# Reading a nanobody interface with a DUF4296 protein

The starting design is a 115-residue nanobody that sits against a mostly helical surface of its target, a DUF4296 domain-containing protein from a Saprospiraceae bacterium.

Target: MKHWLCLLALGVCLLASSCSEETTLVIPEEELVPVLVDIHLAEAMAQKLYGELKDTVSQTYYEQIFTIHHITREQFDEAYQQLQDDPKLMFQVYEKVLEEINRQEAQVK

Starting design: QVQLQESGGGLVQAGGSLRLSCAASGSISNFLLTTWYRQAPGKQREWVATMLRFGSIVYASSVEGRFTLSRDNAKNTVYLQMNSLKPEDTAVYYCNLDGGSGSYWGQGTQVTVSS

Here is the predicted structure of the unmutated complex.
């Protein structure tokens, strides 16, 4: 008789855990979005560059961005892996990233 | 639509200094790249220095240690301090702002370094 109550209590705990399937990013979304924006803008510009300028920019922009945003490479890699493991969250984050990129490009036109 | 105006060029003796300015008609803080190029007669345009939007600065090896790039966001102006000038630095110097989808150029300012 008490085995059924323990199984029901365990099942309720599992269902409650399933109801909170939201990934907790190691870098909060509101901080991660600007980082991703800067990375993608820098990558897009580096593709248009040549010679010594391209080599120098390509070698340095990640660490420069991490320094400005006060994060480490390790924190970023973990956060990005979390996005790759949660496609819904990745879509939500990248909607905001693309929106912000478009907003910034409009300001320089 | 951003308009750029270079100034500060001129004639200087070798070993001397000049400060170039690039004044923009609008905000410069959102451009991805702020770059100085130079072009001598009969030569291809040469990269000199670039500031990334994040404030980081990179220099061509030919000018590193002699030239300093800076900006004043409140004045929407980029500066190129050129020290220890050599005759090889003689060129028209161009300012470029690049925002990803488009870029803006000034008309250039002549720098002439005599020996």
């Amino acid at each position: 008789m008490k085995h059924w109550l323990c199984l029901l209590a365990l099942g309720v705990c599992l269902l409650a855990s399933s109801c909170s399937e939201e990934t907790t990013l190691v870098i909060p979304e509101e901080e991660l979005v600007p980082v991703l924006v800067d990375i993608h803008l820098a990558e897009a510009m580096a593709q248009k560059l040549y010679g010594e300028l391209k080599d120098t920019v390509s070698q340095t922009y990640y660490e420069q961005i991490f320094t400005i945003h006060h994060i480490t490479r390790e924190q970023f890699d973990e956060a990005y892996q979390q996005l790759q493991d949660d496609p819904k969250l990745m879509f939500q984050v990248y909607e905001k990233v693309l929106e912000e990129i478009n907003r910034q490009e409009a300001q320089v036109k | 639509q951003v308009q750029l105006q270079e100034s500060g060029g001129g004639l200087v003796q070798a070993g001397g200094s000049l400060r170039l300015s690039c004044a923009a008609s609008g905000s410069i803080s959102n451009f991805l790249l702020t770059t100085w190029y130079r072009q001598a007669p009969g030569k291809q345009r040469e990269w000199v220095a670039t500031m990334l939007r994040f404030g980081s600065i990179v220099y061509a090896s030919s000018v590193e240690g002699r030239f300093t790039l800076s900006r004043d966001n409140a004045k929407n102006t980029v500066y190129l301090q050129m020290n220890s000038l050599k005759p090889e630095d003689t060129a028209v110097y161009y300012c470029n702002l690049d925002g990803g989808s488009g870029s803006y150029w000034g008309q250039g300012t002549q720098v002439t370094v005599s020996s």

Numbering runs sequentially along each chain, not by an antibody scheme, and residues belong to the binder unless marked as the target's. In CDR1, F31 rests on target V108, while L32 and L33 cover target L41, M45 and L49. In CDR2, R53 pairs with target D38. Framework W47 and S61 meet target E52, and CDR3 hydrogen-bonds to target K48 and V108.

Every structure and outcome here is computed, not measured.

## Trial 1

Q: Does F31->Y compromise recognition of the target?

A: No, predicted recognition is essentially unaffected. Either ring lies against target V108, and the added hydroxyl brings no evident benefit. The starting design remains the running best.

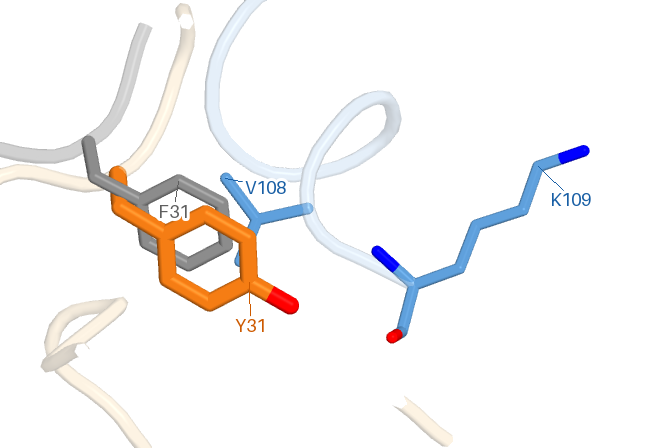
F31->Y beside target V108 and K109, with the old side chain gray, the new one orange and target residues blue. These views use one predicted model apiece and draw its polar contacts as dashes; the description keeps to bonds found in a majority of the models.

## Trial 2

Q: Does N30->R + G100->V make this a better or a worse binder?

A: A better binder, by prediction. V100 keeps the backbone hydrogen bond to target K48 and adds packing against target A44 and E105, plausibly filling space that glycine leaves empty. R30 leans on target Q107 instead of hydrogen-bonding to it. Either substitution could be responsible, and both enter the running best.

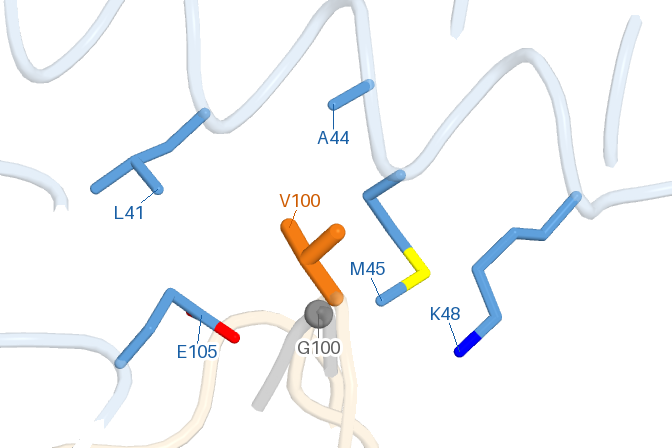
G100->V among target L41, A44, M45, K48 and E105.

## Trial 3

Q: True or false: with G55->L + Y104->S, the binder is expected to bind less well than the running best.

A: True, predicted binding weakens. L55 only grazes target I68, S104 loses tyrosine's light contact with target V108 and K109, and L52 comes away from target T60, Y61 and Q64. The two effects cannot be separated, and neither substitution stays.

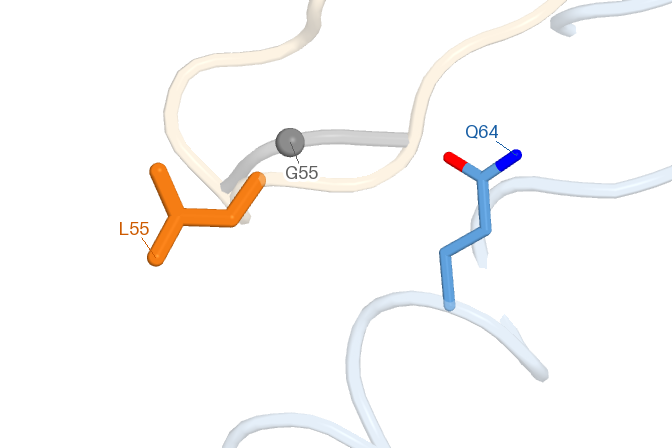
G55->L near target Q64.

## Trial 4

Q: Does F54->E + G99->S compromise recognition of the target?

A: No, predicted recognition improves greatly, and both join the running best. S99 retains the backbone bond to target K48, adds a hydrogen bond to target E105 and touches target V108. Nearby, D98 gains a salt bridge with target K48. E54 keeps phenylalanine's contact with target I68 but sheds its others. The contacts suggest a better-anchored CDR3, though neither substitution is tested alone.

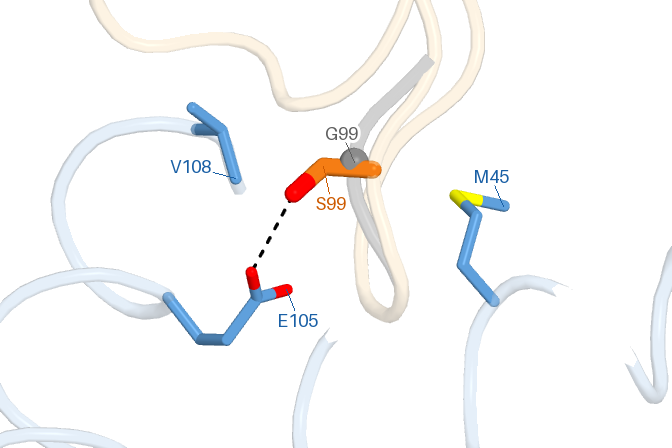
G99->S with target M45, E105 and V108.

## Trial 5

Q: Would you judge the binder better or worse with R53->M + V58->F?

A: Far worse in the prediction, with no reliable binding arrangement, so the pair is dropped. Methionine cannot reproduce arginine's salt bridge to target D38 or its hydrogen bond to target Q104. Phenylalanine may also crowd the spot where V58 meets target T56.

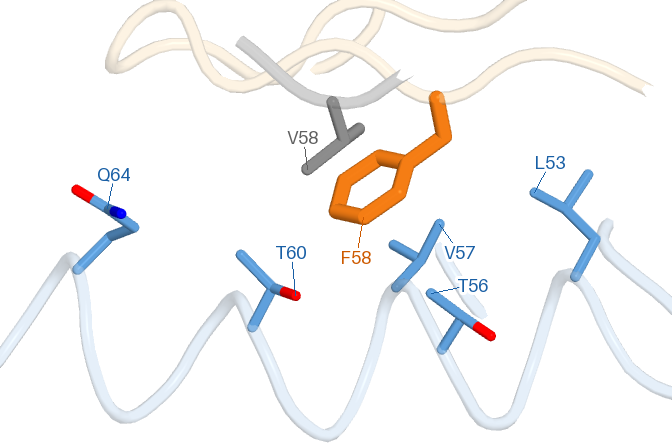
V58->F with target L53, T56, V57, T60 and Q64.

## Trial 6

Q: True or false: with F31->Y + R53->P, predicted binding falls short of the running best.

A: True, by a wide margin; the modelled complex becomes uncertain and the pair is discarded. Since tyrosine is tolerated in trial 1, suspicion falls on proline, which removes the charge facing target D38 and constrains the backbone.

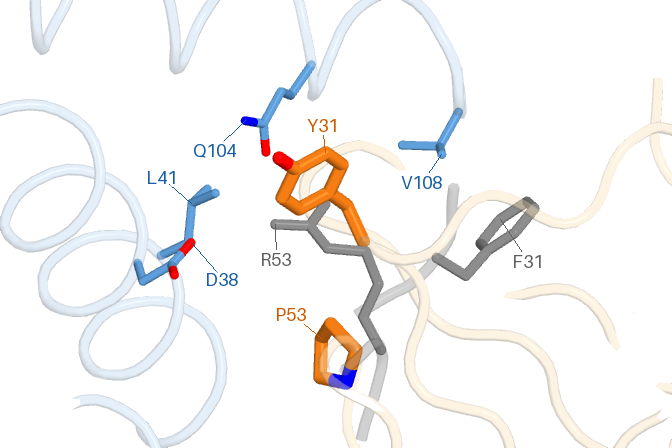
F31->Y + R53->P laid onto the earlier design's pose, with target D38, L41, Q104 and V108.

## Trial 7

Q: Does S101->K compromise recognition of the target?

A: Yes, predicted recognition suffers badly, so S101 stays. Lysine keeps the backbone bond to target E105 but loses serine's side-chain hydrogen bond there and its packing on target E105 and K109. No salt bridge appears; perhaps lysine is too long, or is repelled by target K109.

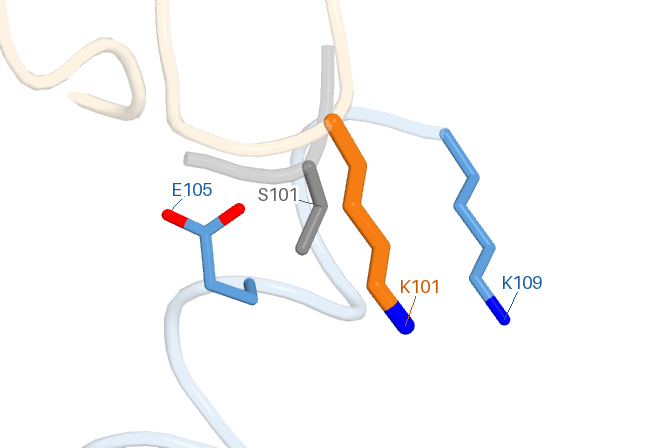
S101->K beside target E105 and K109.

## Trial 8

Q: Does F31->W + L33->N yield a better or a worse binder?

A: A much worse predicted binder, which cannot be placed with confidence and is not kept. Asparagine is a polar replacement for a leucine lying on hydrophobic target M45 and L49, while tryptophan adds bulk at target V108. Either could hurt.

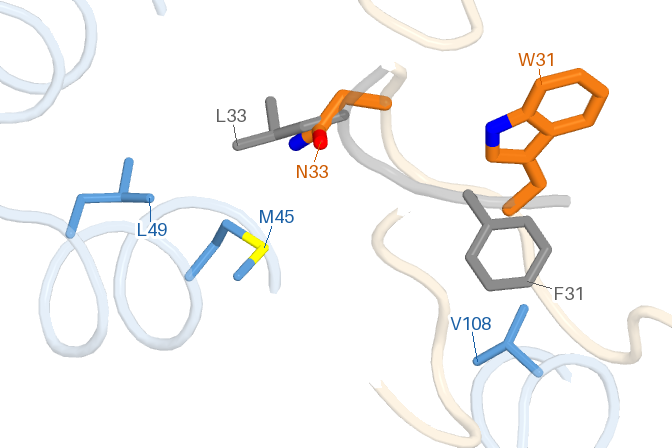
F31->W + L33->N laid onto the earlier design's pose, with target M45, L49 and V108.

## Trial 9

Q: True or false: with Y104->K, the binder no longer matches the running best.

A: False; it is predicted to bind about as well. Lysine, like tyrosine, only brushes target V108 and K109, suggesting that this side chain contributes little. Y104 stays.

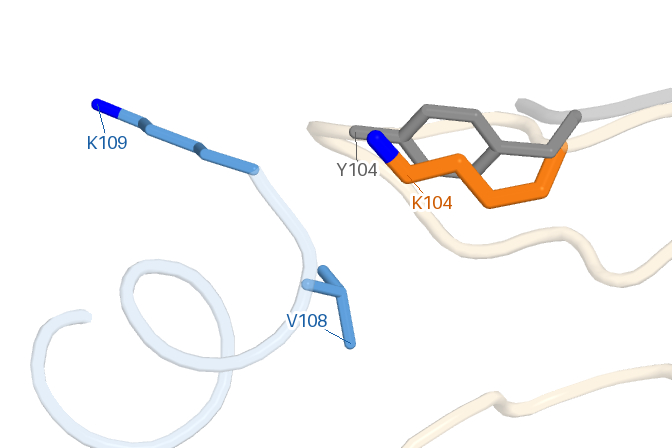
Y104->K near target V108 and K109.

## Trial 10

Q: Does V58->Y compromise recognition of the target?

A: Yes, predicted recognition is severely compromised, and no dependable complex emerges. Valine sits against target T56, where an aromatic ring probably lacks room, as may also be true in trial 5. V58 stays.

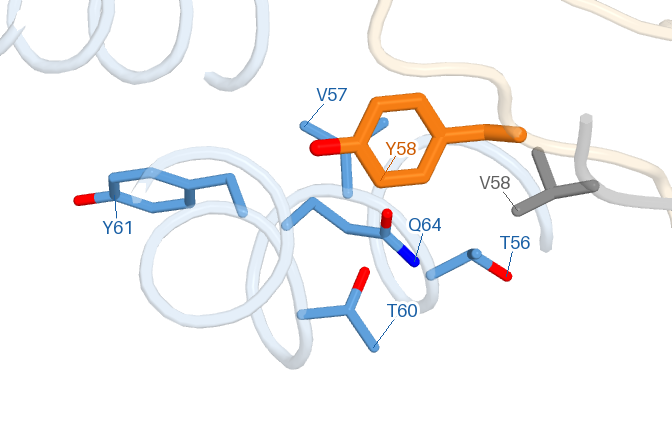
V58->Y with target T56, V57, T60, Y61 and Q64.

## Trial 11

Q: Could you assess whether Y104->F makes a better or a worse binder?

A: Neither; predicted binding stays comparable. Without its hydroxyl, the ring still skims target V108 and K109. The running best is unchanged.

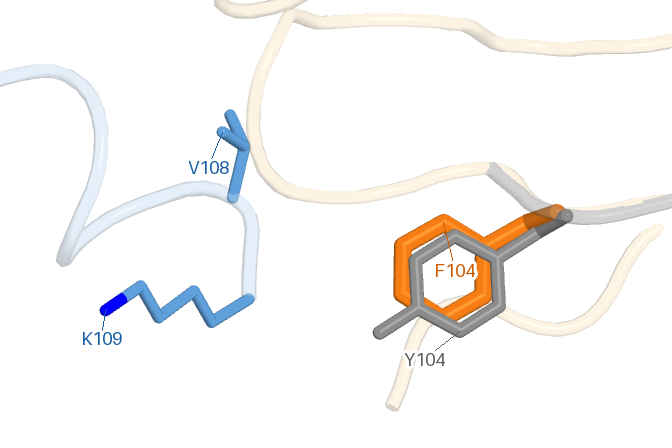
Y104->F near target V108 and K109.

## Trial 12

Q: True or false: with R53->H, the binder is expected to bind less well than the running best.

A: True, far less well, and the prediction gives no trustworthy placement. Histidine is shorter and mostly uncharged, so it probably cannot replace arginine's links to target D38 and Q104. This single substitution isolates the importance of R53, which stays.

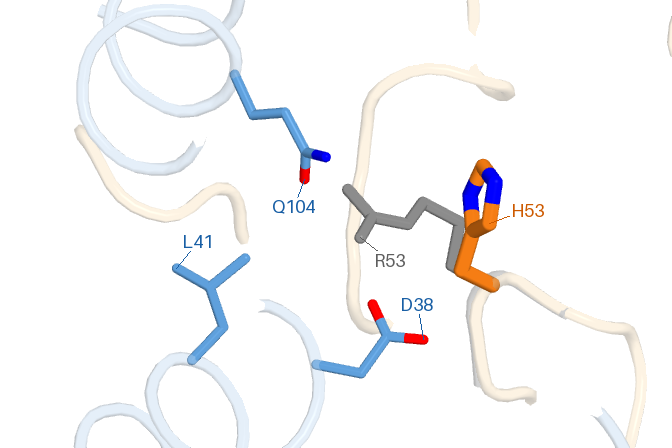
R53->H laid onto the earlier design's pose, with target D38, L41 and Q104.

## Trial 13

Q: Does G102->V compromise recognition of the target?

A: No, predicted recognition improves, and V102 joins the running best. Glycine scarcely reaches target V108, whereas valine packs against it, and L52 gains contact with target Y61. This hydrophobic contact seems to outweigh S101's lost packing on target E105 and K109.

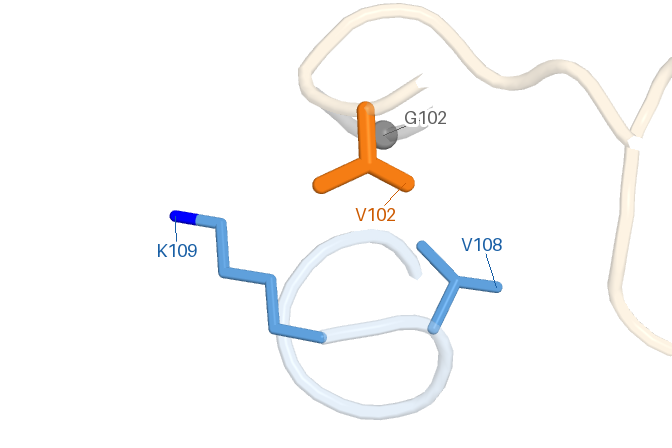
G102->V beside target V108 and K109.

## Trial 14

Q: Is the binder better or worse with S56->A?

A: Neither; the prediction is comparable, and S56 stays. Serine lightly touches target T60 and Q64, while alanine packs against target Q64 and forms a backbone hydrogen bond with it. Added contacts do not always mean improvement.

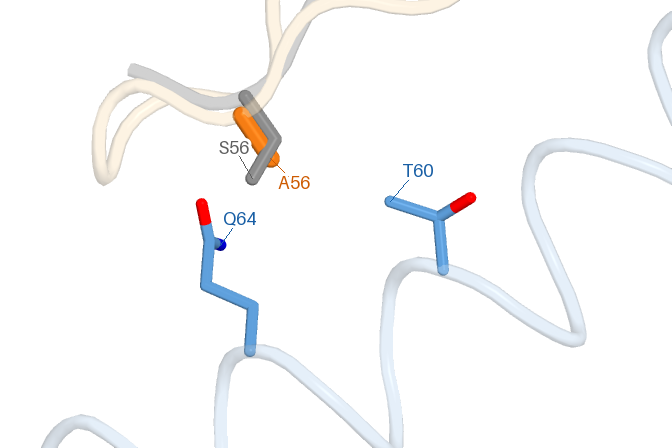
S56->A near target T60 and Q64.

## Trial 15

Q: True or false: with R30->N + F31->W, predicted binding falls below the running best.

A: True, it is predicted to bind less well, and neither is kept. N30 only grazes target Q107, where arginine packs. W31 still meets target V108, but Y104 loses its hydrogen bond to that residue's backbone, and W47 and L52 lose some packing. Either substitution might shift the fit.

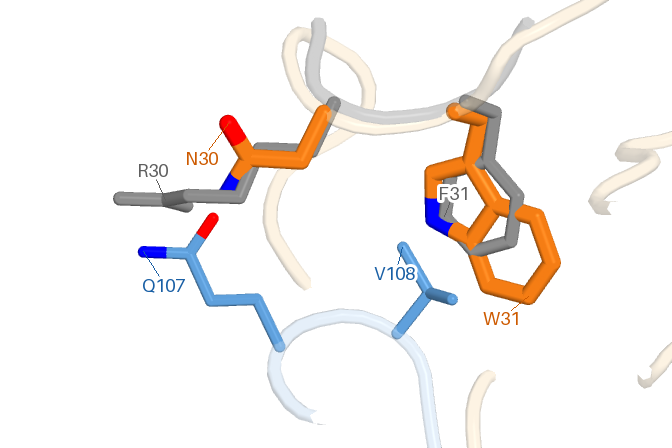
R30->N + F31->W with target Q107 and V108.

## Trial 16

Q: Does F31->E + V100->T compromise recognition of the target?

A: Yes, predicted recognition drops sharply, leaving no convincing pose, and both are dropped. Glutamate puts a charge where a ring covers target V108, and threonine puts a hydroxyl where valine meets target A44. Either may spoil nonpolar packing.

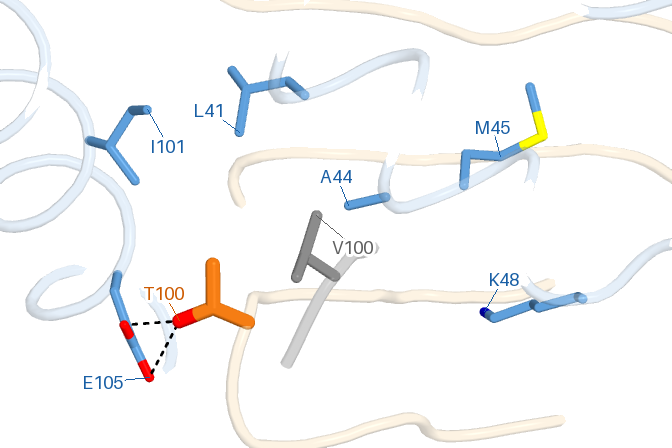
V100->T among target L41, A44, M45, K48, I101 and E105.

## Trial 17

Q: Would you expect a better or a worse binder from F31->Y + V58->A?

A: A far worse one is predicted, with its placement unresolved, so the running best stands. Given trial 1, alanine is the likelier cause; it may be too small to maintain valine's contact with target T56.

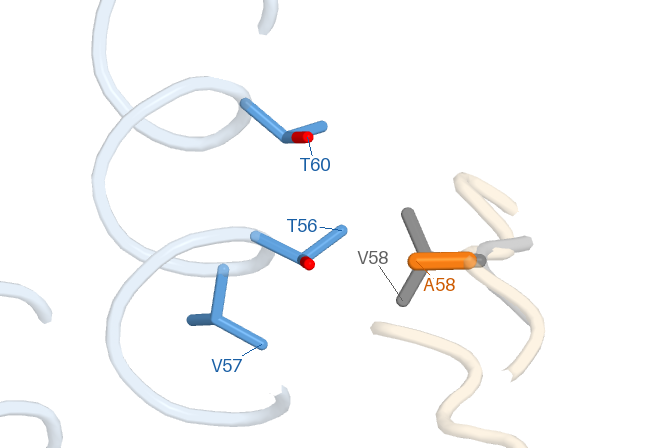
V58->A laid onto the earlier design's pose, with target T56, V57 and T60.

## Trial 18

Q: True or false: with L32->I + S99->T, the binder no longer matches the running best.

A: True, predicted binding is much weaker, and neither stays. Yet I32 still meets target L41 and M45, and T99 keeps serine's contacts with target K48, E105 and V108. L52 leaves target Y61, but the contacts hardly explain so large a drop. Both new side chains branch next to the backbone, which might strain the loops.

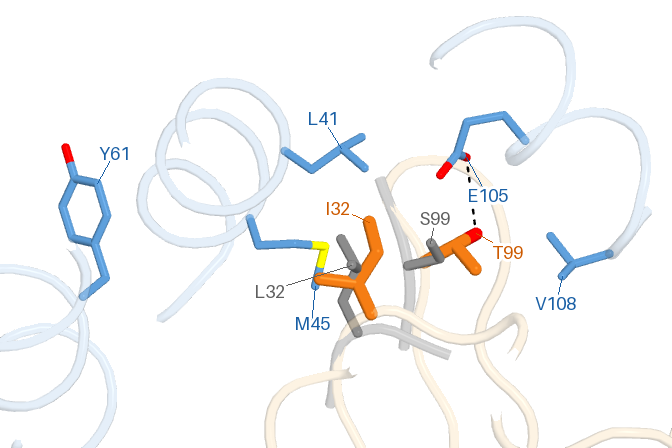
L32->I + S99->T with target L41, M45, Y61, E105 and V108.

## Trial 19

Q: Does F31->Y compromise recognition when made in the current running best?

A: No, predicted recognition is about the same, and F31 stays. Tyrosine keeps the packing on target V108 and adds a hydrogen bond to its backbone, while L52 loses contact with target Y61. This tolerance points to V58->A as the problem in trial 17.

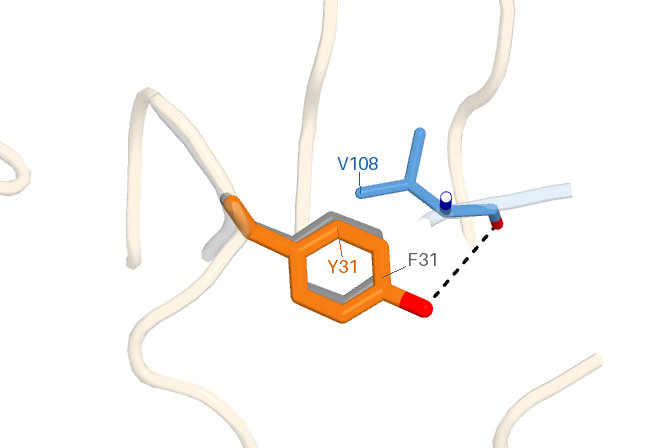
F31->Y beside target V108.

## The resulting design

The overall best comes from trial 13. It carries N30->R + F54->E + G99->S + G100->V + G102->V and is predicted to bind far better than the start, with a confidently modelled interface.

Final design: QVQLQESGGGLVQAGGSLRLSCAASGSISRFLLTTWYRQAPGKQREWVATMLREGSIVYASSVEGRFTLSRDNAKNTVYLQMNSLKPEDTAVYYCNLDSVSVSYWGQGTQVTVSS

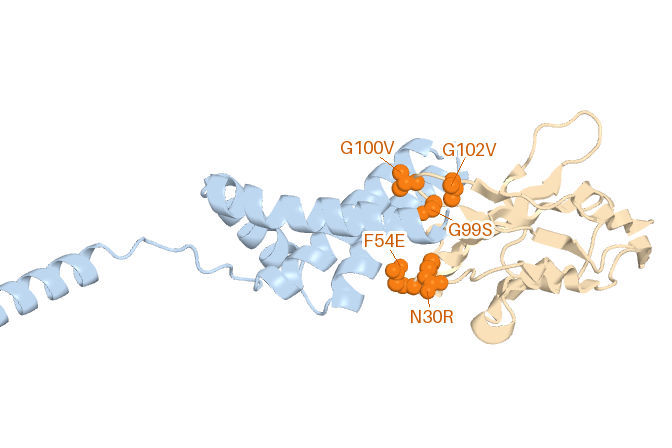
The final complex, with the target pale blue, the binder pale orange and side chains that differ from the start as orange spheres.

## What this target wants

In CDR2, the predictions favor arginine at 53 for target D38 and Q104, and valine at 58 against target T56, where both larger and smaller replacements fare badly. E54 is a less certain choice, since it is never tested alone and ends up near the like charge of target D38.

In CDR3, they favor small hydrogen-bonding serines at 99 and 101 for target E105, with compact hydrophobic valines at 100 and 102 for target A44 and V108. In CDR1, they favor phenylalanine or tyrosine at 31 and, on the evidence of paired substitutions only, arginine at 30 and leucines at 32 and 33, the leucines covering target L41, M45 and L49.

Position 56 accepts alanine, and 104 accepts lysine or phenylalanine. The predictions argue against replacing R53, resizing V58 or placing lysine at 101, and more tentatively against making the hydrophobic contacts polar or adding branching near the backbone at 32 and 99.